# Shaping a minibinder against the copper chaperone PCu(A)C

A histidine stood out in the middle of this site, offering a ring that could take part in both hydrogen bonding and packing. It belonged to the copper chaperone PCu(A)C from Alphaproteobacteria, here the target of an 84-residue minibinder.

Target sequence, possibly a single domain: MKITILATALTLWPFFASADVTISDGWARASILASRPAAAYLTLTSNQSDQLVAITTPIAGNVTIHAVETDNDGVSRMVEVDGLDLPSGEPVTLAPGSMHLMLMGLSEKLEEGTYLPLTMTFASGARMEVSLPVLGPGAMGPQEEQP

Starting binder: GEEVDLEEFLENIDKFEVEFTFNTTNANELADFAATLLDLDPGSEINVLKPRVYKIDDEHYLYIYKYEKDGEDRYALIILRKKQ

Folding the sequences together gives this model.
Amino acid sequence: MKITILATALTLWPFFASADVTISDGWARASILASRPAAAYLTLTSNQSDQLVAITTPIAGNVTIHAVETDNDGVSRMVEVDGLDLPSGEPVTLAPGSMHLMLMGLSEKLEEGTYLPLTMTFASGARMEVSLPVLGPGAMGPQEEQP
Amino acid sequence: GEEVDLEEFLENIDKFEVEFTFNTTNANELADFAATLLDLDPGSEINVLKPRVYKIDDEHYLYIYKYEKDGEDRYALIILRKKQ
Repeated sequence: MKITILATALTLWPFFASADVTISDGWARASILASRPAAAYLTLTSNQSDQLVAITTPIAGNVTIHAVETDNDGVSRMVEVDGLDLPSGEPVTLAPGSMHLMLMGLSEKLEEGTYLPLTMTFASGARMEVSLPVLGPGAMGPQEEQP
Repeated sequence: GEEVDLEEFLENIDKFEVEFTFNTTNANELADFAATLLDLDPGSEINVLKPRVYKIDDEHYLYIYKYEKDGEDRYALIILRKKQ
């Protein structure tokens, strides 16, 4: 009785570290006036503590993070967020009325049904490229019907 | 965008047409939207509790106001464009 041992070549696929940040519920509001800034929104979840420090897009000259703060008299104030902290495992949401990405110096109007390309850079050195769907000019989120 | 006199604007309202309307029950959502349309700098304030008119550009104005519907506070944002 002969036992033949067949050598099987194992292919090793390198495991790249998975992205430490995931994006959900990302969208942008269609532009009404091409001469004005546009707004975009998303939820970020990082596996490790990190910070969103820069956002770029080929269609805008500058992208900043703004928050809305309302005082006890009901007066709203715009504040710039220099870096968005991402606590480990905790979703951080930019939504209408809380925070937005402000896209300034648009080279073109954002049209409903198109996509907004973004590149995001994190304090960890991580870098992400995403495309956000552009929703209607009155949209409040990707799961809401237009009013 | 600079705030303009509300009464003077309303006296001339027939020279404008509505381009866009937006309504919400959330004052902060209205403020968020208005800030992008007006390109407000950090530290700028916006009060949505009283009727206000802002000039957006040479052709467009922003009108915001609070109203009540079904016992609930509502906030309106209207973009007006000069008639040709």

The binder's second helix lay across that histidine, His100, and its second strand paired with the target's backbone at Ser76 and Met78. A script made each set of replacements on the incumbent, meaning the best design so far. All structures and binding outcomes were computed, and none was checked by experiment.

## 1. T36S and I79K

Together, T36S and I79K were predicted to be strongly detrimental to binding, and the starting design remained the incumbent. The binder's Thr36 had rested against the target's His100, and its Ile79, on the fifth strand, against the target's Ile32. Serine removed a methyl group, while lysine brought charge to a greasy contact. The model could no longer place the binder reliably, and either replacement could have been responsible.

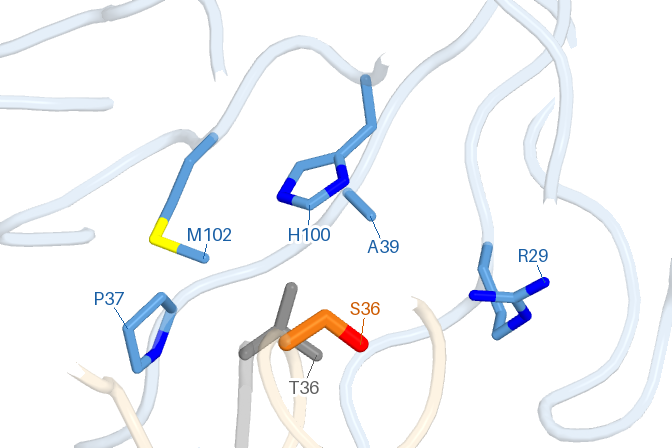
T36S near the target's Pro37, Ala39 and His100, with the old side chain gray, the new one orange and target residues blue. Each close-up shows one of several predicted models, with close polar atoms joined by dashes; the text follows the consensus of the predictions, so the two can differ.

## 2. F20M

The F20M mutant looked like a step backward in predicted binding and was dropped. On the binder's first strand, Phe20 had touched the target's Ile32 and Pro137. Methionine reached only Ile32, and the binder's Phe22 lost contact with the target's Gly138. A flat ring probably covered this patch better than a flexible chain.

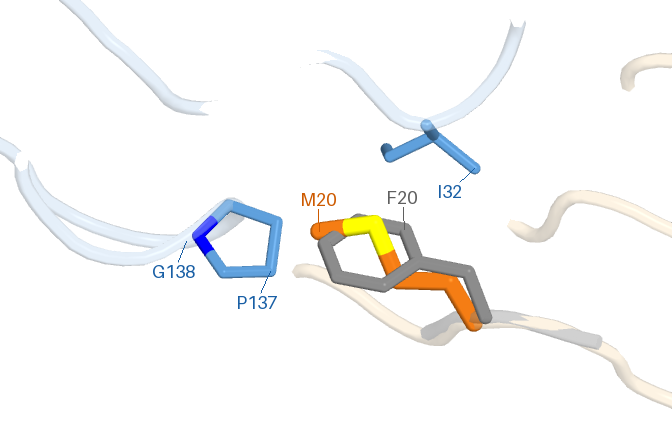
F20M beside the target's Ile32, Pro137 and Gly138.

## 3. F33E

Here F33E sharply lowered predicted binding and was discarded. The binder's Phe33, in the second helix, had lain against the target's Arg29 and Ile32. Glutamate formed a salt bridge with Arg29 but let go of Ile32, while the binder's Asp32 and Thr36 stopped packing against the target's His100. The charge pair apparently could not make up for the lost hydrophobic bulk.

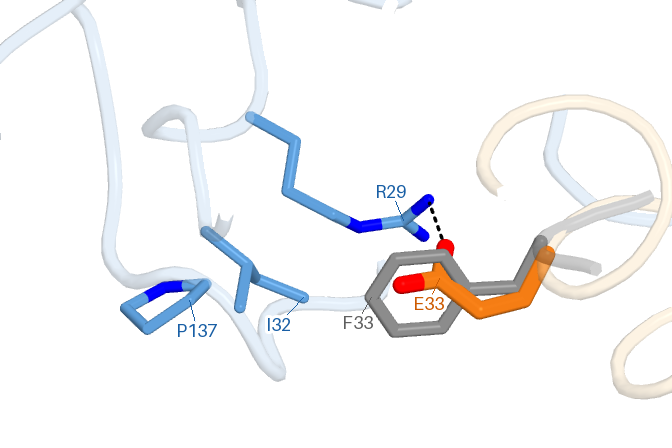
F33E with the target's Arg29, Ile32 and Pro137.

## 4. F22R and L38E

With F22R and L38E, modelled binding was greatly diminished, so neither was kept. The binder's first-strand Phe22 had covered the target's Gly138 and Met140; arginine still touched Met140 and hydrogen-bonded to the Gly138 backbone. At the end of the second helix, Glu38 lost the backbone hydrogen bond that Leu38 had made to the target's Arg36, although the binder's Ile56 gained one. The binder's Asp32 also slipped off the target's Gly97. The cost could not be assigned to either replacement.

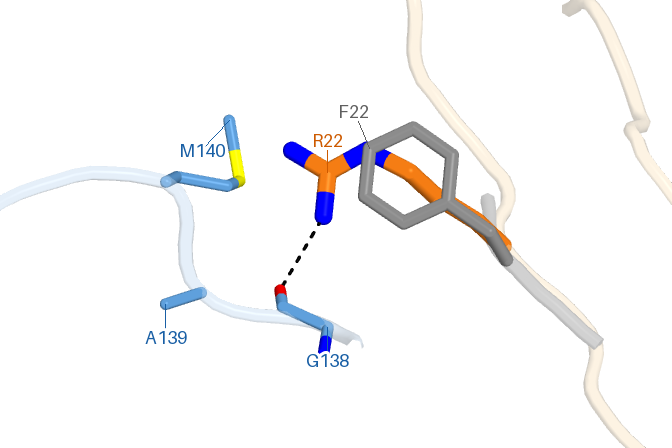
F22R next to the target's Gly138, Ala139 and Met140.

## 5. E45L

Relative to the incumbent, E45L was likely detrimental to binding, and it was set aside. On the binder's second strand, leucine touched the target's Val75 and Arg77 just as Glu45 had, though the binder's Phe22 lost the target's Gly138. The local packing did not explain the decline. Plausibly, a negative charge suited the neighborhood of Arg77.

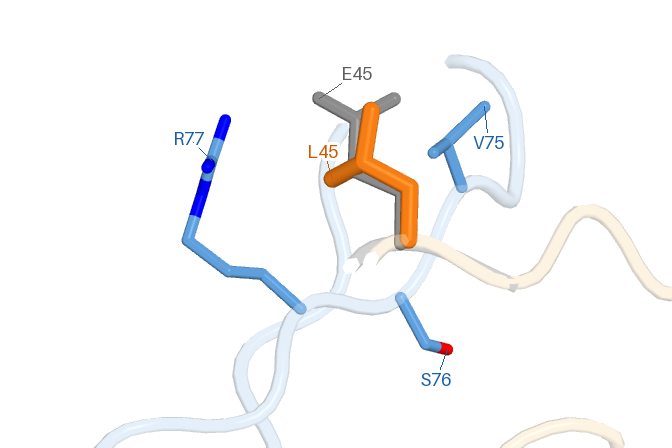
E45L alongside the target's Val75, Ser76 and Arg77.

## 6. E19I and S44G

The E19I and S44G mutant looked like a wash in the prediction, and the incumbent stayed. The binder's first-strand Glu19 had only grazed the target's Ile32 and Leu33, and isoleucine merely brushed Leu33. On the second strand, Gly44 retained Ser44's backbone pairing with the target's Met78. Such pairing uses no side-chain atoms, which probably explained the tolerance.

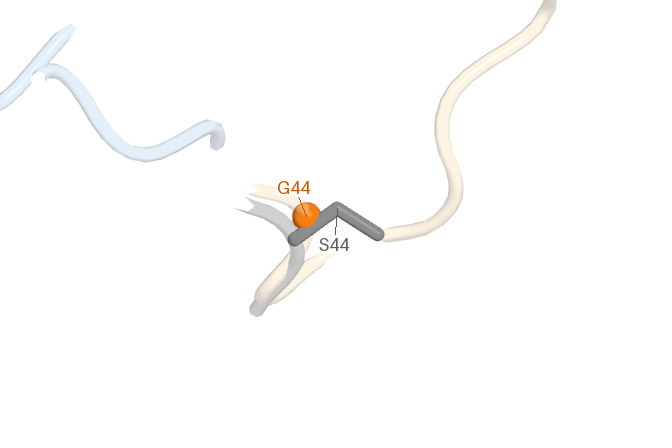
S44G, with no target residue close enough to be drawn.

## 7. F22P

Here F22P kept predicted binding steady and was not adopted. Proline largely gave up the contacts of the binder's Phe22 with the target's Gly138 and Met140, and the binder's Glu29, Phe33 and Ile56 each lost some packing. However, the binder's Asn23 now lay against Gly138 and hydrogen-bonded to its backbone, perhaps offsetting those losses.

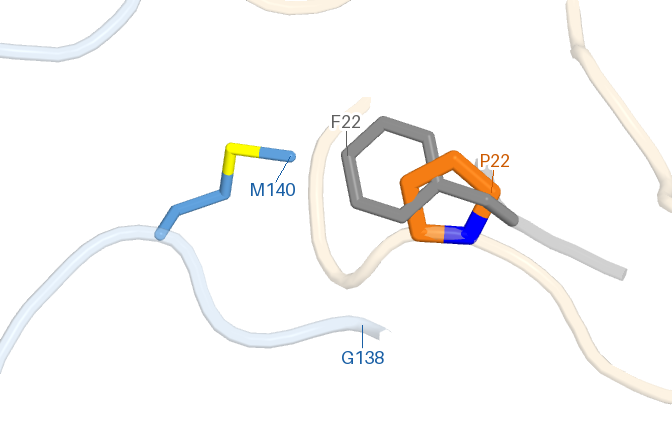
F22P near the target's Gly138 and Met140.

## 8. G1S

With G1S, predicted binding was enhanced, and this design became the incumbent. At the binder's amino terminus, Gly1 had scarcely reached the target's Arg36, whereas serine formed a hydrogen bond with it. Arginine has several hydrogen-bond donors, so an additional small polar partner was a reasonable explanation for the gain.

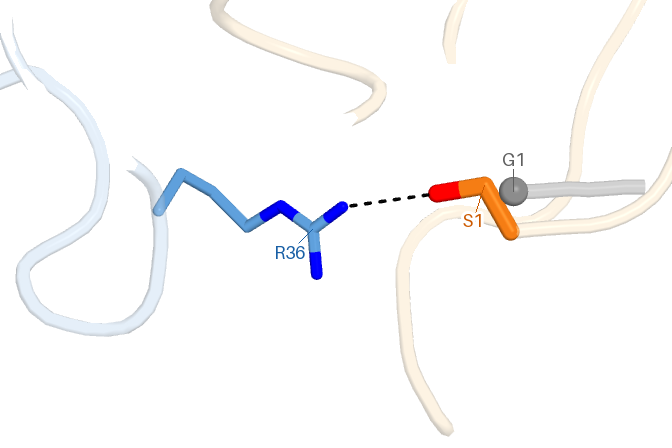
G1S beside the target's Arg36.

## 9. D32L

D32L was expected to weaken binding relative to the new incumbent and was dropped. From the second helix, the binder's Asp32 had hydrogen-bonded to the target's Tyr41, His100 and Gly97 backbone. Leucine nestled among the target's Val68, Met78, Gly97 and His100 but could supply none of those bonds. The binder's Thr36 shifted from His100 to the target's Pro37 and Ala38, and its Glu29 gained a salt bridge with the target's Arg29. These gains seemed insufficient to replace the polar network.

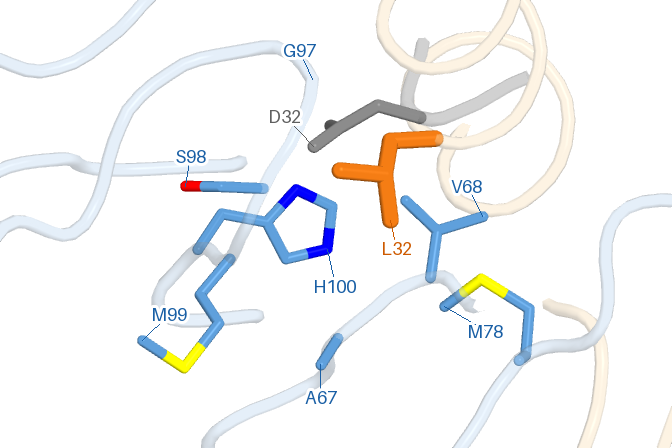
D32L among the target's Val68, Met78, Gly97 and His100.

## 10. F20W and E45Q

The F20W and E45Q mutant looked like a setback for predicted binding, and neither was retained. The binder's Trp20 touched the target's Ile32, Pro137 and Gly138, as Phe20 did in the incumbent. Its Gln45 likewise stayed against the target's Val75 and Arg77. The contacts thus offered no explanation. Losing the charge at position 45 would fit the E45L result, but the larger ring could also have mattered.

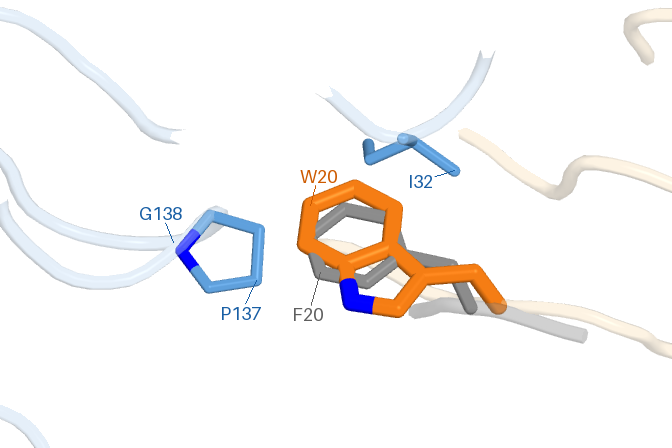
F20W with the target's Ile32, Pro137 and Gly138.

## 11. F33V and I56L

Here F33V and I56L lowered modelled binding, leaving the incumbent in place. The binder's Val33 lost the target's Ile32 and hardly reached its Arg29. On the third strand, Leu56 traded Ile56's packing against the target's Leu33 and Arg36 for a backbone hydrogen bond to Arg36. The binder's Thr36 again moved from the target's His100 toward Pro37 and Ala38. The echo of F33E suggested that the missing ring mattered, although this design did not isolate it.

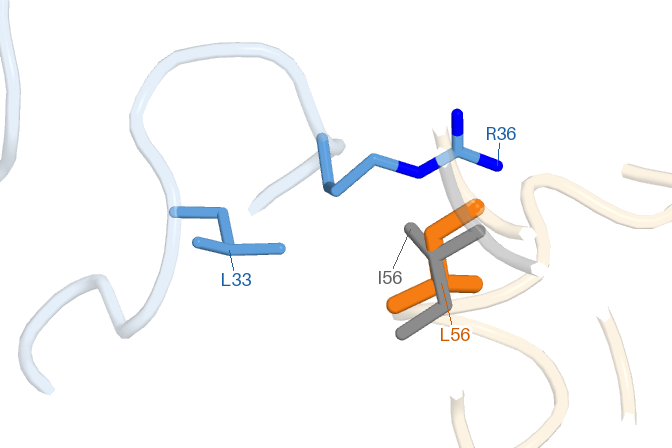
I56L near the target's Leu33 and Arg36.

## 12. D32E and L38E

With D32E and L38E, predicted binding was diminished, and both were discarded. The binder's Glu32 preserved Asp32's hydrogen bonds to the target's Tyr41, His100 and Gly97, with packing shifted from Gly97 to Tyr41. Its Glu38 this time kept the backbone bond to the target's Arg36. The contacts revealed little: the longer acid may have fitted less comfortably, or Leu38 may have been missed.

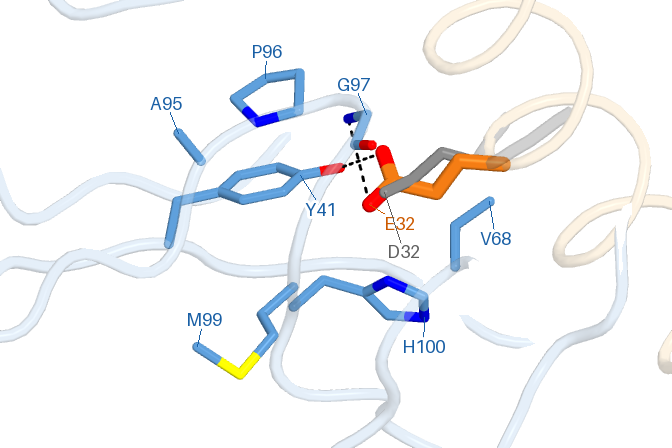
D32E surrounded by the target's Tyr41, Val68, Pro96, Gly97 and His100.

## 13. L37Q and I56L

L37Q with I56L was likely beneficial for binding, and both joined G1S in the incumbent. In the second helix, the binder's Gln37 kept Leu37's backbone hydrogen bond to the target's Arg36. Leu56 gave up Ile56's contact with the target's Leu33, but both packed against Arg36 and bonded to it through the backbone. Meanwhile, the binder's Leu38 lost its bond to Arg36, and its Leu49 left the target's Gly74. A better fit around the arginine was plausible, though neither replacement could be credited alone.

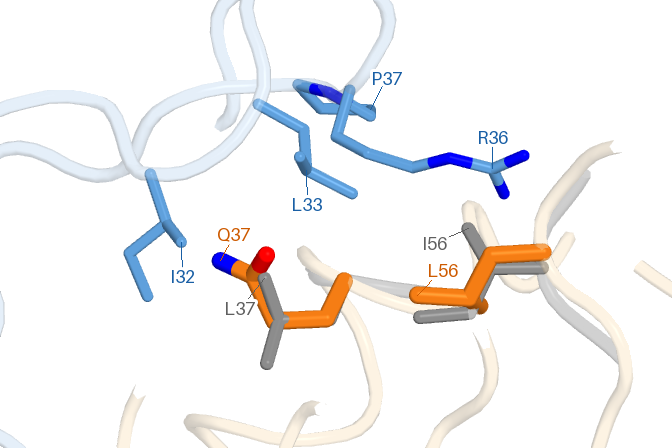
I56L and L37Q with the target's Ile32, Leu33, Arg36 and Pro37.

## 14. I46L

The I46L mutant looked no better or worse in predicted binding and was not carried forward. The binder's Leu46, like Ile46, paired with the target's Ser76 through the backbone of the second strand. An isomer of similar greasiness apparently left that pairing undisturbed.

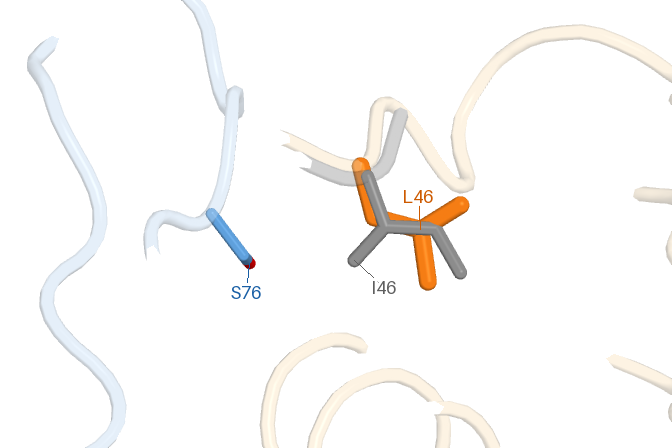
I46L next to the target's Ser76.

## 15. E19D

Here E19D held modelled binding level, and the incumbent stood. Shortening the binder's Glu19 ended its glancing approach to the target's Ile32 and Leu33, while the binder's Leu49 regained the target's Gly74. As with E19I, this peripheral position seemed to contribute little.

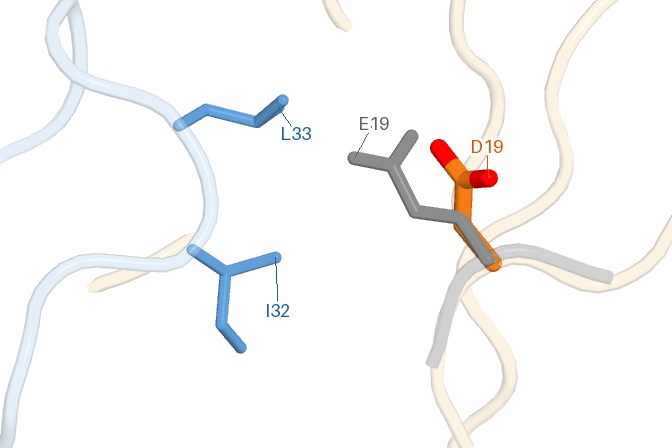
E19D near the target's Ile32 and Leu33.

## 16. Q37D and I46F

With Q37D and I46F, expected binding was reduced, so neither was kept. The binder's Asp37 retained the backbone bond to the target's Arg36 and added a salt bridge with its Arg29. Phe46 still paired with the target's Ser76. However, the binder's Phe33 moved from the target's Ile32 toward Pro96, Gly138 and Met140, its Thr36 left the target's His100, and its Asn47 left the target's Val75. Either replacement might have caused this rearrangement.

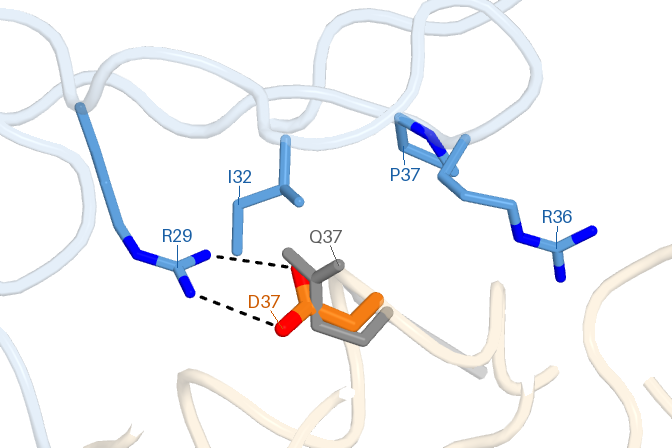
Q37D with the target's Arg29, Ile32, Arg36 and Pro37.

## 17. E29Q and T36V

E29Q with T36V was predicted to benefit binding, and both entered the incumbent. In the second helix, the binder's Gln29 touched the target's Pro96 and Met140 as Glu29 had. Val36, with a methyl in place of threonine's hydroxyl, kept the target's His100 and also reached its Pro37, Ala38 and Ala39. The binder's Leu38 and Leu49 recovered their contacts with the target's Arg36 and Gly74, respectively, while its Asp32 and Leu56 lost some packing. Valine's broader hydrophobic contact was an appealing explanation, but removing the charge at position 29 could also have helped.

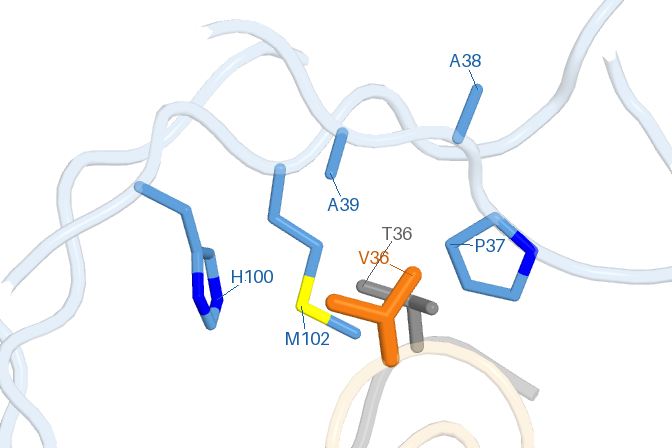
T36V beside the target's Pro37, Ala38, Ala39, His100 and Met102.

## What the target wanted

Design 17 was the best overall, carrying G1S, E29Q, T36V, L37Q and I56L. Its interface was modelled with confidence, and its predicted binding was far better than that of the starting design.

Final binder: SEEVDLEEFLENIDKFEVEFTFNTTNANQLADFAAVQLDLDPGSEINVLKPRVYKLDDEHYLYIYKYEKDGEDRYALIILRKKQ

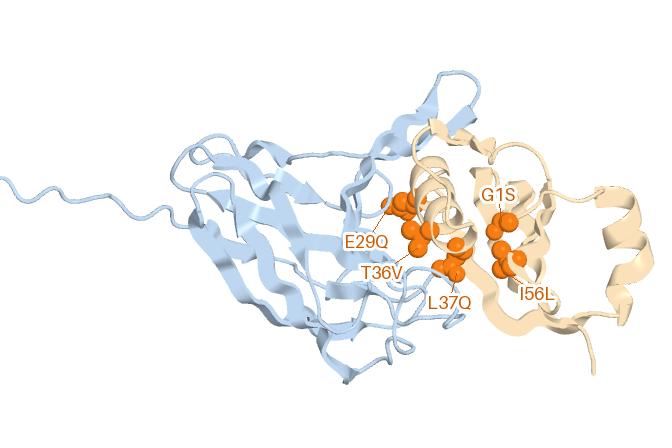
The final complex, with the target pale blue, the binder pale orange and side chains that differ from the start shown as orange spheres.

At the center, the predictions favored a short acid at binder position 32, hydrogen-bonded to the target's Tyr41, His100 and Gly97, with valine at 36 and glutamine at 29 nearby. They favored phenylalanine at binder positions 20 and 33, which shared the target's Ile32 with the binder's Ile79. Around the target's Arg36, the preferred binder combination was serine at 1, glutamine at 37 and leucine at 38 and 56, with much of the hydrogen bonding supplied by backbone.

Along the strand pairing, the predictions favored glutamate at binder position 45, which formed a salt bridge with the target's Arg77 in the final model. They tolerated glycine at 44, leucine at 46, proline at 22 and variation at 19.

The predictions argued against giving up the rings at binder positions 20 and 33, making position 32 hydrophobic, or neutralizing position 45. Glutamate at 38 and the pairing of Ser36 with Lys79 also warranted caution. Salt bridges to the target's Arg29 were no reliable guide: every design that gained one also lost central packing against the target's His100 from binder position 36, and was predicted to bind less well.